# A nanobody interface with a LytTR family regulator

The target is a LytTR family transcriptional regulator from Spirosoma.

Target sequence: MQARPGAGVRHQIEPDSVIAVTADGNYSYIHLINGERLYVSRTLSWFTQRWPELLRIHKHALINPGFINQYQLKMGKRPIGHVVMKTNLRLEVSRRRIREVETFLGQQS

Starting nanobody, numbered sequentially along the chain: QLQLVESGGGLVQAGGSMRLSCAASRNSGIIEMGWHRQAPGKQRELVATIVVVATNYADSVKGRFTISRDNTKNTVYLQMNSLKVEDTAVYYCAARLYPSKYLYWGQGTQVTVSS

Predicted structure:
């Protein structure tokens, strides 16, 4: 019995080239480390299953934590936060997800 | 599925310097990289970690050791200055890969500091 090899090899984007995926309706932008964007007819949910190493920070955004340049998370009554990726892409962290994000990034005040 | 390969160890005289490197097989998903060491007969101990730009050091190495990370080469470095005999140990690279809470380990590189 042969595993179906073609699904993983046809025009696959290497995860090491991906800094973030952002939603645009039923489509997504794949943001690449070289600064280019690819526009694809896949929703963000599809990418969460495909690339489980991407961290969800917002209902409209996944990031690759290996390519974070800097971030700021302000906890408290009205938590706010953002990340800046290596390509200077700035993305907000939603209030719903800010505690989970803080847990994984391990920031100490 | 994450491989870590250390290099740069060896023999150095006390007071000397040495730079360790750790190459990761990928950068995607890596939250944290770091160095631990284990001297003969002792437990493995944390030396230094880096999460994004935030660094953390064991008290015994502060001011002498510097960790840095080059994400374009999937590599973390440990610059060790003013080496002491008590720095003699096997140095292990470690990394944490989202979403796992566990560390991946390299095979280690020996650092020997002679008086």
């Amino acid at each position: 019995m042969q595993a179906r090899p073609g699904a993983g090899v046809r025009h696959q984007i290497e995860p090491d080239s991906v800094i973030a995926v952002t939603a645009d309706g039923n489509y997504s932008y794949i943001h690449l480390i070289n600064g280019e964007r690819l526009y694809v007819s896949r929703t963000l949910s599809w990418f969460t299953q495909r690339w489980p190493e991407l961290l969800r920070i917002h209902k409209h955004a996944l990031i690759n934590p290996g390519f974070i340049n800097q971030y700021q998370l302000k906890m408290g009554k009205r938590p706010i936060g953002h990340v800046v990726m290596k390509t200077n892409l700035r993305l907000e962290v939603s209030r719903r997800r800010i505690r989970e994000v803080e847990t994984f990034l391990g920031q100490q005040s | 599925q994450l491989q870590l390969v250390e290099s740069g160890g060896g023999l150095v005289q006390a007071g000397g310097s040495m730079r360790l490197s750790c190459a990761a097989s990928r950068n995607s998903g890596i939250i944290e990289m770091g160095w631990h060491r284990q001297a003969p007969g002792k437990q493995r101990e944390l030396v230094a970690t880096i999460v994004v730009v935030a660094t953390n050091y064991a008290d015994s190495v502060k001011g002498r050791f510097t960790i840095s990370r080059d994400n374009t080469k999937n590599t973390v470095y440990l610059q060790m200055n003013s080496l002491k005999v008590e720095d003699t140990a096997v140095y292990y690279c470690a990394a944490r890969l989202y979403p796992s809470k566990y560390l991946y380990w390299g095979q280690g590189t020996q650092v020997t500091v002679s008086s």

All structures and binding outcomes here are computational estimates, and none has been measured.

## Contacts across CDR1, CDR2 and CDR3

The edit G29->D gives what is predicted to be a far worse binder than the starting design. In CDR1, the backbone of G29 forms a hydrogen bond with target N64. With aspartate there, the nanobody has no reliable placement on the target. Glycine permits close approaches and unusual backbone angles, and the loop may need one or both.

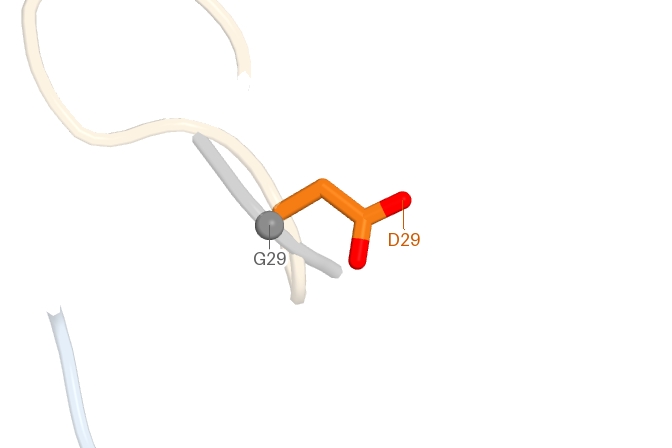
G29->D, with the old binder laid onto the new pose, the old side chain gray and the new one orange; target residues, blue in other close-ups, are too distant to draw. The close-ups each come from a single predicted structure, whose polar contacts are dashed; the text counts only contacts that most of the models share.

Y98->L is predicted to weaken binding severely. This CDR3 tyrosine rests against target E53, L54, L55 and F104, whereas the leucine variant finds no convincing pose. Leucine is hydrophobic too, so the patch probably calls for something more, such as the reach and flat face of an aromatic ring.

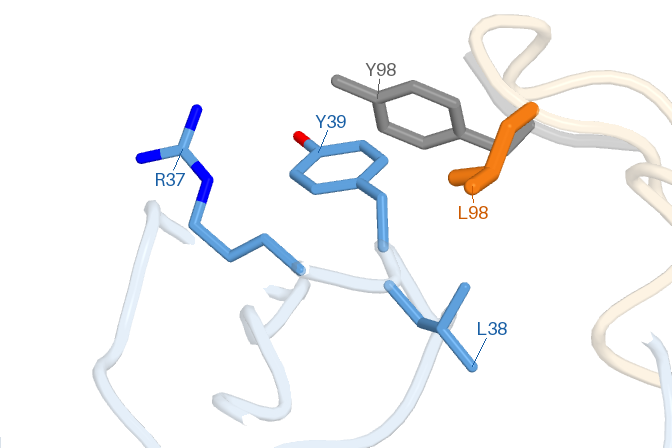
Y98->L, with the old binder superposed on the new pose and target R37, L38 and Y39 drawn.

The V53->E variant is expected to bind the target more tightly than the starting design, and it becomes the best design so far. Both valine and glutamate at this CDR2 position only graze target N69, so the contacts do not explain the gain. A polar side chain may simply be better suited to the edge of the interface.

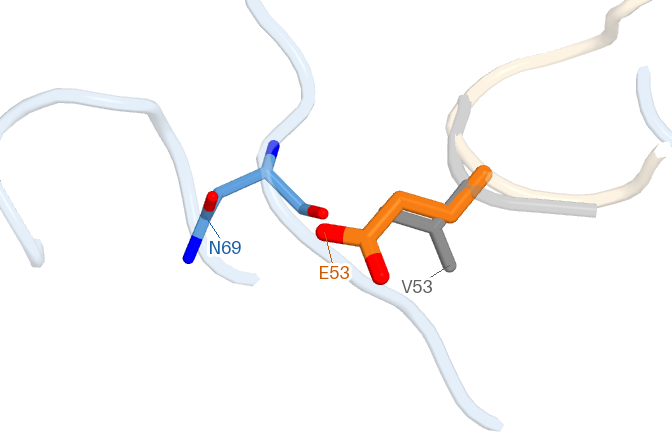
V53->E beside target N69.

In the predictions, the N27->D variant looks like a much worse binder than the best design so far. N27 in CDR1 lies against target G66 and F67, hydrogen-bonds to the backbone of G66, and uses its own backbone to bond to target D16. Aspartate has nearly the same shape, yet yields no dependable pose. It lacks the amide's hydrogen-bond donor and would bring a negative charge near D16, either of which could account for the loss.

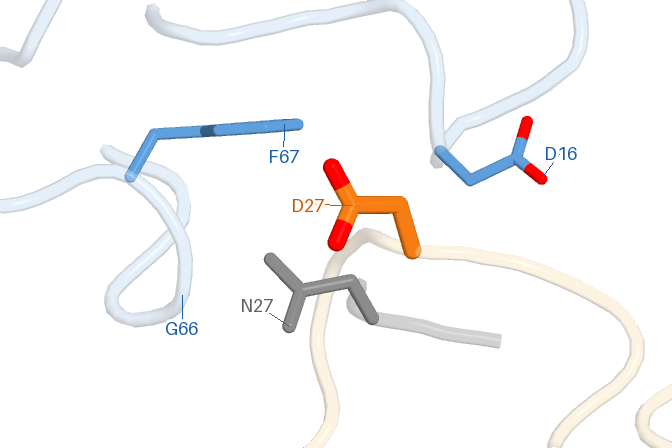
N27->D with target D16, G66 and F67.

With P99->M, the forecast is a far worse binder. P99 in CDR3 only brushes target P52 and F104, but replacing it leaves the complex uncertain. Such light contacts hardly explain the result. Proline restricts the backbone, and its role may be to hold the neighbouring binder residue Y98 in position.

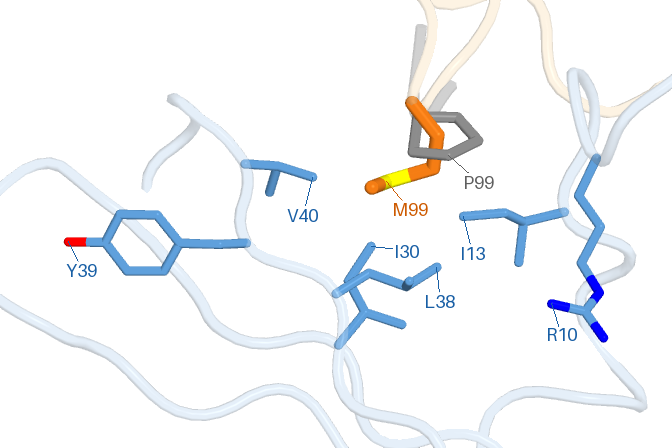
P99->M, with the old binder overlaid on the new pose, among target R10, I13, I30, L38, Y39 and V40.

Y98->L, now made in the design carrying V53->E, again weakens predicted binding sharply. The tyrosine's packing against target E53, L54, L55 and F104 gives way to no trustworthy arrangement. The CDR2 edit apparently cannot make up for the missing ring.

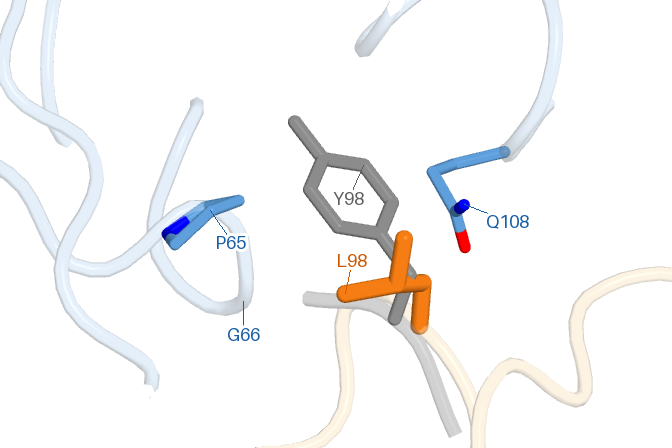
Y98->L, with the old binder laid onto the new pose and target P65, G66 and Q108 drawn.

## The CDR2 edge and the CDR1 loop

The E53->L variant of the binder is predicted to hold the target less tightly than the best design so far. Glutamate skims target N69, and leucine skims N69 and Q70 without packing firmly on either. Leucine and valine both fall behind glutamate, which suggests that this polar edge offers little reward for a hydrophobic side chain.

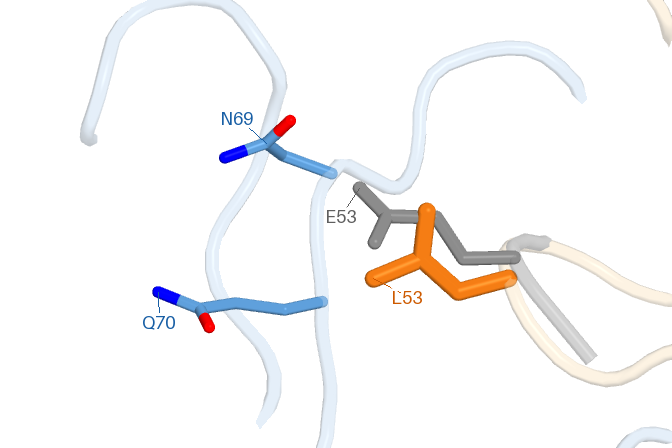
Binder E53->L beside target N69 and Q70.

As modelled, the S28->T variant looks like a much poorer binder than the best design so far. S28 in CDR1 nestles against target P15 and D16, bonds to D16 through its backbone, and hydrogen-bonds to target E53 and N64. Threonine keeps bonds to D16 and N64 and adds bonds to the backbone of P15 and D16, but loses the link to target E53. Its extra methyl group seems to rearrange a closely fitted network, and the new bonds do not compensate.

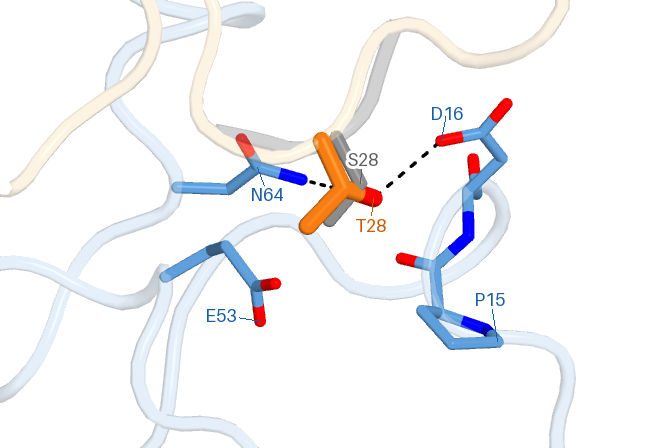
S28->T with target P15, D16, E53 and N64.

For R26->I, the prediction is a far worse binder. R26 in CDR1 forms a salt bridge with target E53 in the starting design, although in the best design so far it is only in marginal contact with target D16 and E53. The isoleucine variant cannot be placed with confidence. Attraction between arginine and these acidic residues may matter even without close contact, or a branched side chain may disturb the loop.

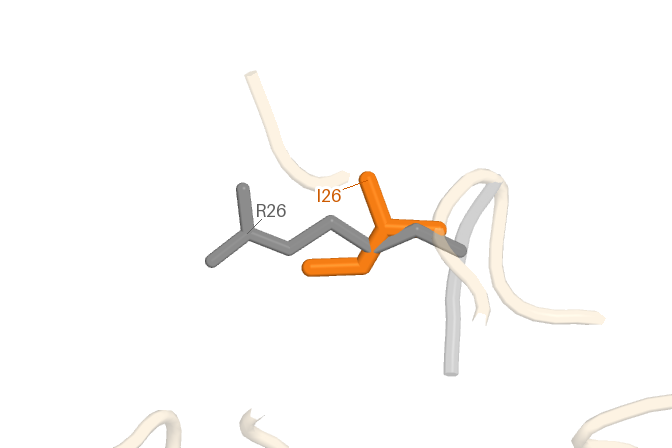
R26->I, with the old binder superposed on the new pose and no target residue near enough to draw.

E53->N in the binder has essentially no effect on predicted binding, so glutamate stays. Where glutamate just reaches target N69, asparagine forms a hydrogen bond to its backbone, with no evident net benefit. Taken with valine and leucine, this suggests that binder position 53 prefers polarity but does not need a negative charge.

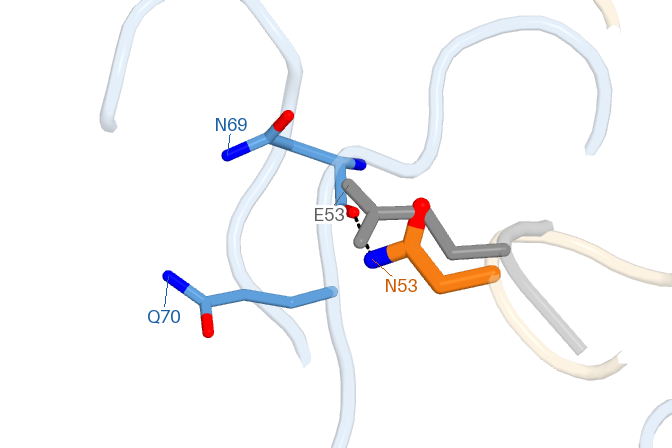
Binder E53->N beside target N69 and Q70.

The I31->F variant is computed to bind far less tightly than the best design so far. I31 in CDR1 fits against the nonpolar side chains of target P65 and F104, while phenylalanine leaves the binding mode unresolved. Both residues are hydrophobic, so the likelier problem is shape: a larger, rigid ring may not fit where isoleucine does.

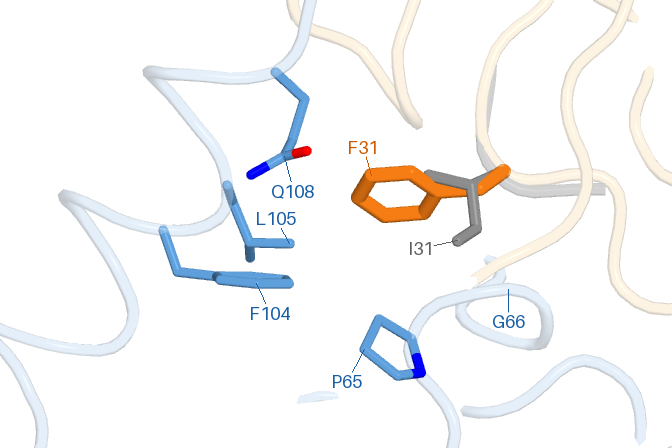
I31->F, with the old binder overlaid on the new pose and target P65, G66, F104, L105 and Q108 drawn.

## The target's C-terminal segment and its D16 patch

The A54->R variant looks, by prediction, like a far better binder than the best design so far, and the edit is carried forward alongside V53->E. Alanine at this CDR2 position makes only glancing contact with target Q107. Arginine hydrogen-bonds to the backbone of target L105, at the end of a helix. Backbone carbonyls are often exposed at a helix's C-terminal end, and a long, positively charged donor plausibly suits them.

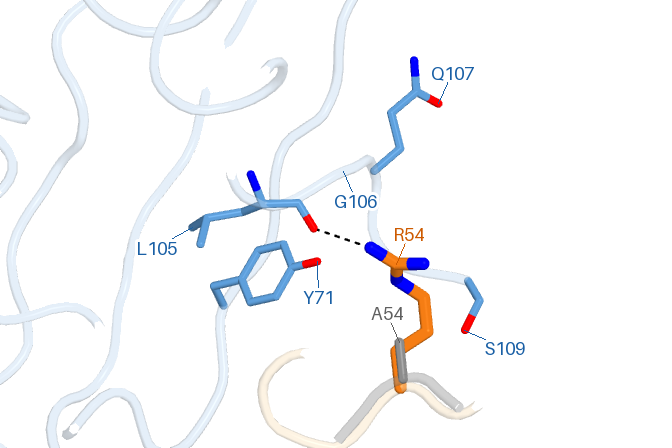
A54->R with target Y71, L105, G106, Q107 and S109.

S28->F is expected to make a far worse binder than this V53->E + A54->R design. Serine's hydrogen bonds to target D16, E53 and N64 are replaced by no credible pose. Phenylalanine has no hydroxyl to offer and is probably too bulky for the space beside target P15.

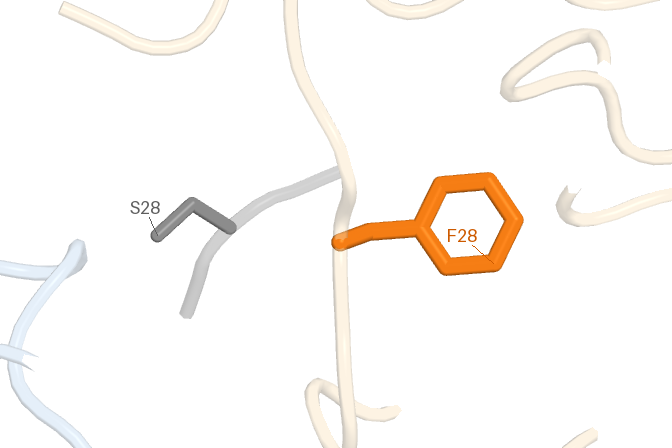
S28->F, with the old binder laid onto the new pose and no target residue within drawing range.

S28->H greatly weakens modelled binding. Histidine hydrogen-bonds to target D16, keeps the backbone bond to it, and leans on target P15 and E53. Binder L97 also comes to rest against target E53. However, serine's hydrogen bonds to target E53 and N64 are gone, and the added packing appears to be a poor substitute.

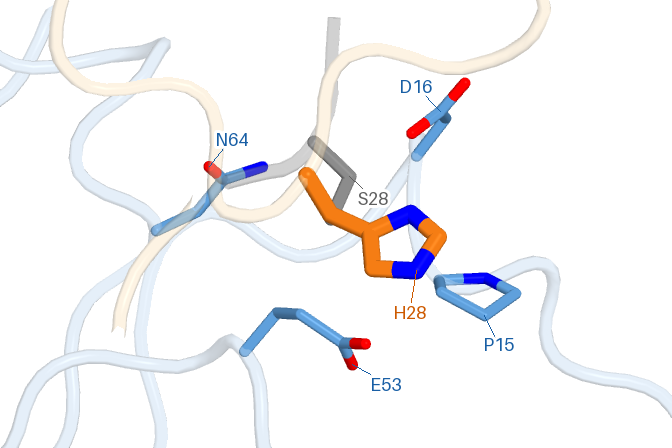
S28->H with target P15, D16, E53 and N64.

The R54->N variant is predicted to bind less tightly than the best design so far. The bond to the backbone of target L105 is exchanged for a hydrogen bond to target Y71, and binder V51 gains packing against target Q107. Asparagine thus finds a partner, but it is probably too short to reproduce arginine's interaction at the helix end, and it lacks the charge.

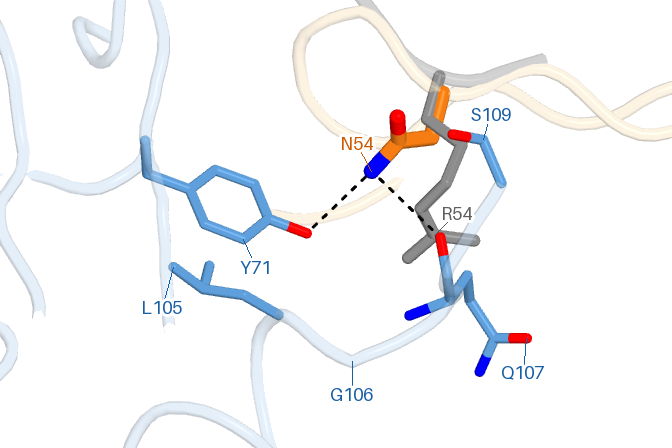
R54->N with target Y71, L105, G106, Q107 and S109.

The modelled S28->R variant looks like a much weaker binder than the best design so far. Arginine forms a salt bridge with target D16 and lies against target P15 and E53. In exchange, serine's hydrogen bonds disappear, as does the backbone bond from binder N27 to target D16. A favourable charge pair seems unable to repay the disturbance a long side chain causes in this loop.

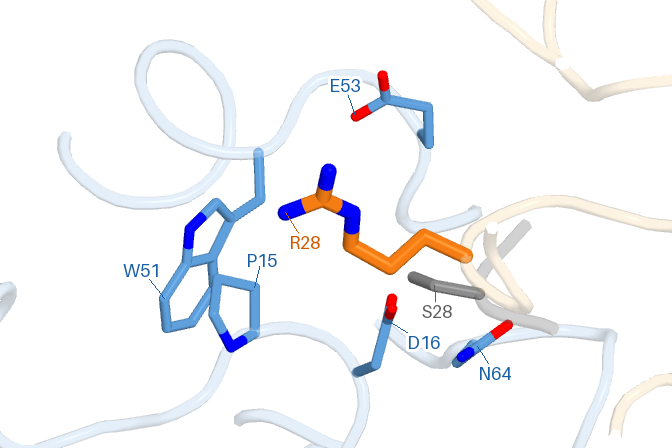
S28->R with target P15, D16, W51, E53 and N64.

R54->Y yields a predicted binder far worse than the best design so far. Arginine's bond to the backbone of target L105 is lost, and no well-defined complex emerges. Tyrosine can donate a hydrogen bond, but its rigid, neutral ring presumably cannot follow the path of a flexible arginine.

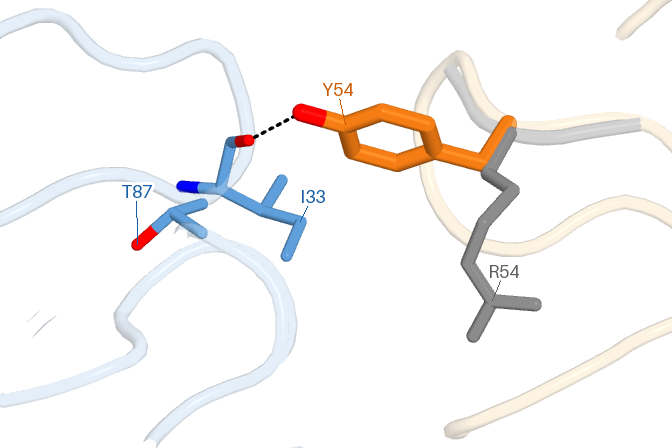
R54->Y, with the old binder superposed on the new pose and target I33 and T87 drawn.

S28->D is predicted to weaken binding drastically. In place of serine's network with target D16, E53 and N64, there is no reliable pose. Aspartate would put a negative charge close to acidic target residues. It is also larger than serine, like every other replacement tried here, so repulsion may be adding to a problem of fit.

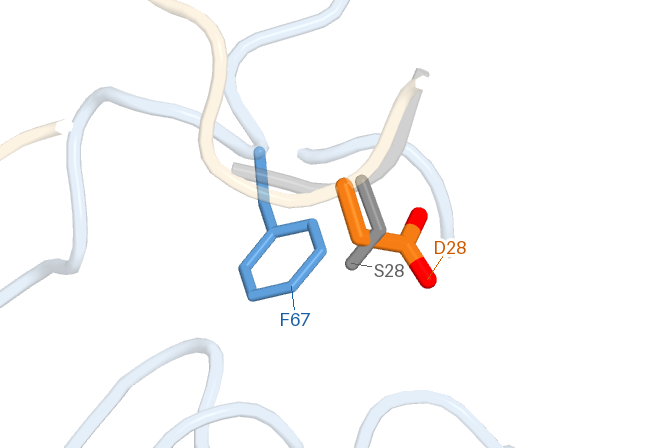
S28->D, with the old binder overlaid on the new pose and target F67 drawn.

## The interface as a whole

The best design overall is V53->E + A54->R. It is predicted to bind far better than the starting design, and its interface is modelled with confidence.

Final sequence: QLQLVESGGGLVQAGGSMRLSCAASRNSGIIEMGWHRQAPGKQRELVATIVVERTNYADSVKGRFTISRDNTKNTVYLQMNSLKVEDTAVYYCAARLYPSKYLYWGQGTQVTVSS

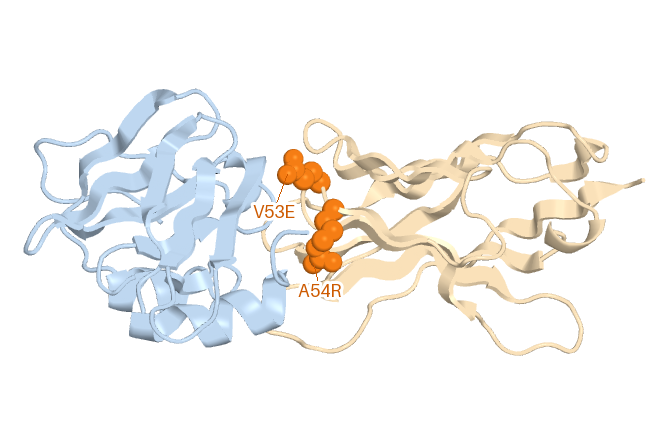
The final complex, with the target pale blue, the binder pale orange and the side chains from V53->E + A54->R as orange spheres.

The predictions favor a binder that meets target D16, E53, N64 and G66 with a compact hydrogen-bonding stretch of CDR1: a neutral amide at N27, a small hydroxyl at S28 and glycine at position 29. Beside it, they favor nonpolar contacts of a particular shape, with the branched binder I31 on target P65 and F104, and the aromatic binder Y98 across target E53, L54, L55 and F104.

In CDR2, the preference is for a long, positive donor at position 54, where arginine reaches the backbone of target L105, and for a polar residue such as glutamate or asparagine at position 53. Binder V51 rests on target L105, and binder V52 on target I68 and Y71. In the framework, N71 lies against target K86 and N74 bonds to target D16. No variant tests these valines or framework residues.

The predictions argue against aspartate at binder positions 27 to 29, anything larger than serine at 28, aromatic rings at 31 or 54, leucine at 98 and hydrophobic side chains at 53. They also favor keeping binder R26 and P99, whose faint contacts understate the computed cost of the replacements tried.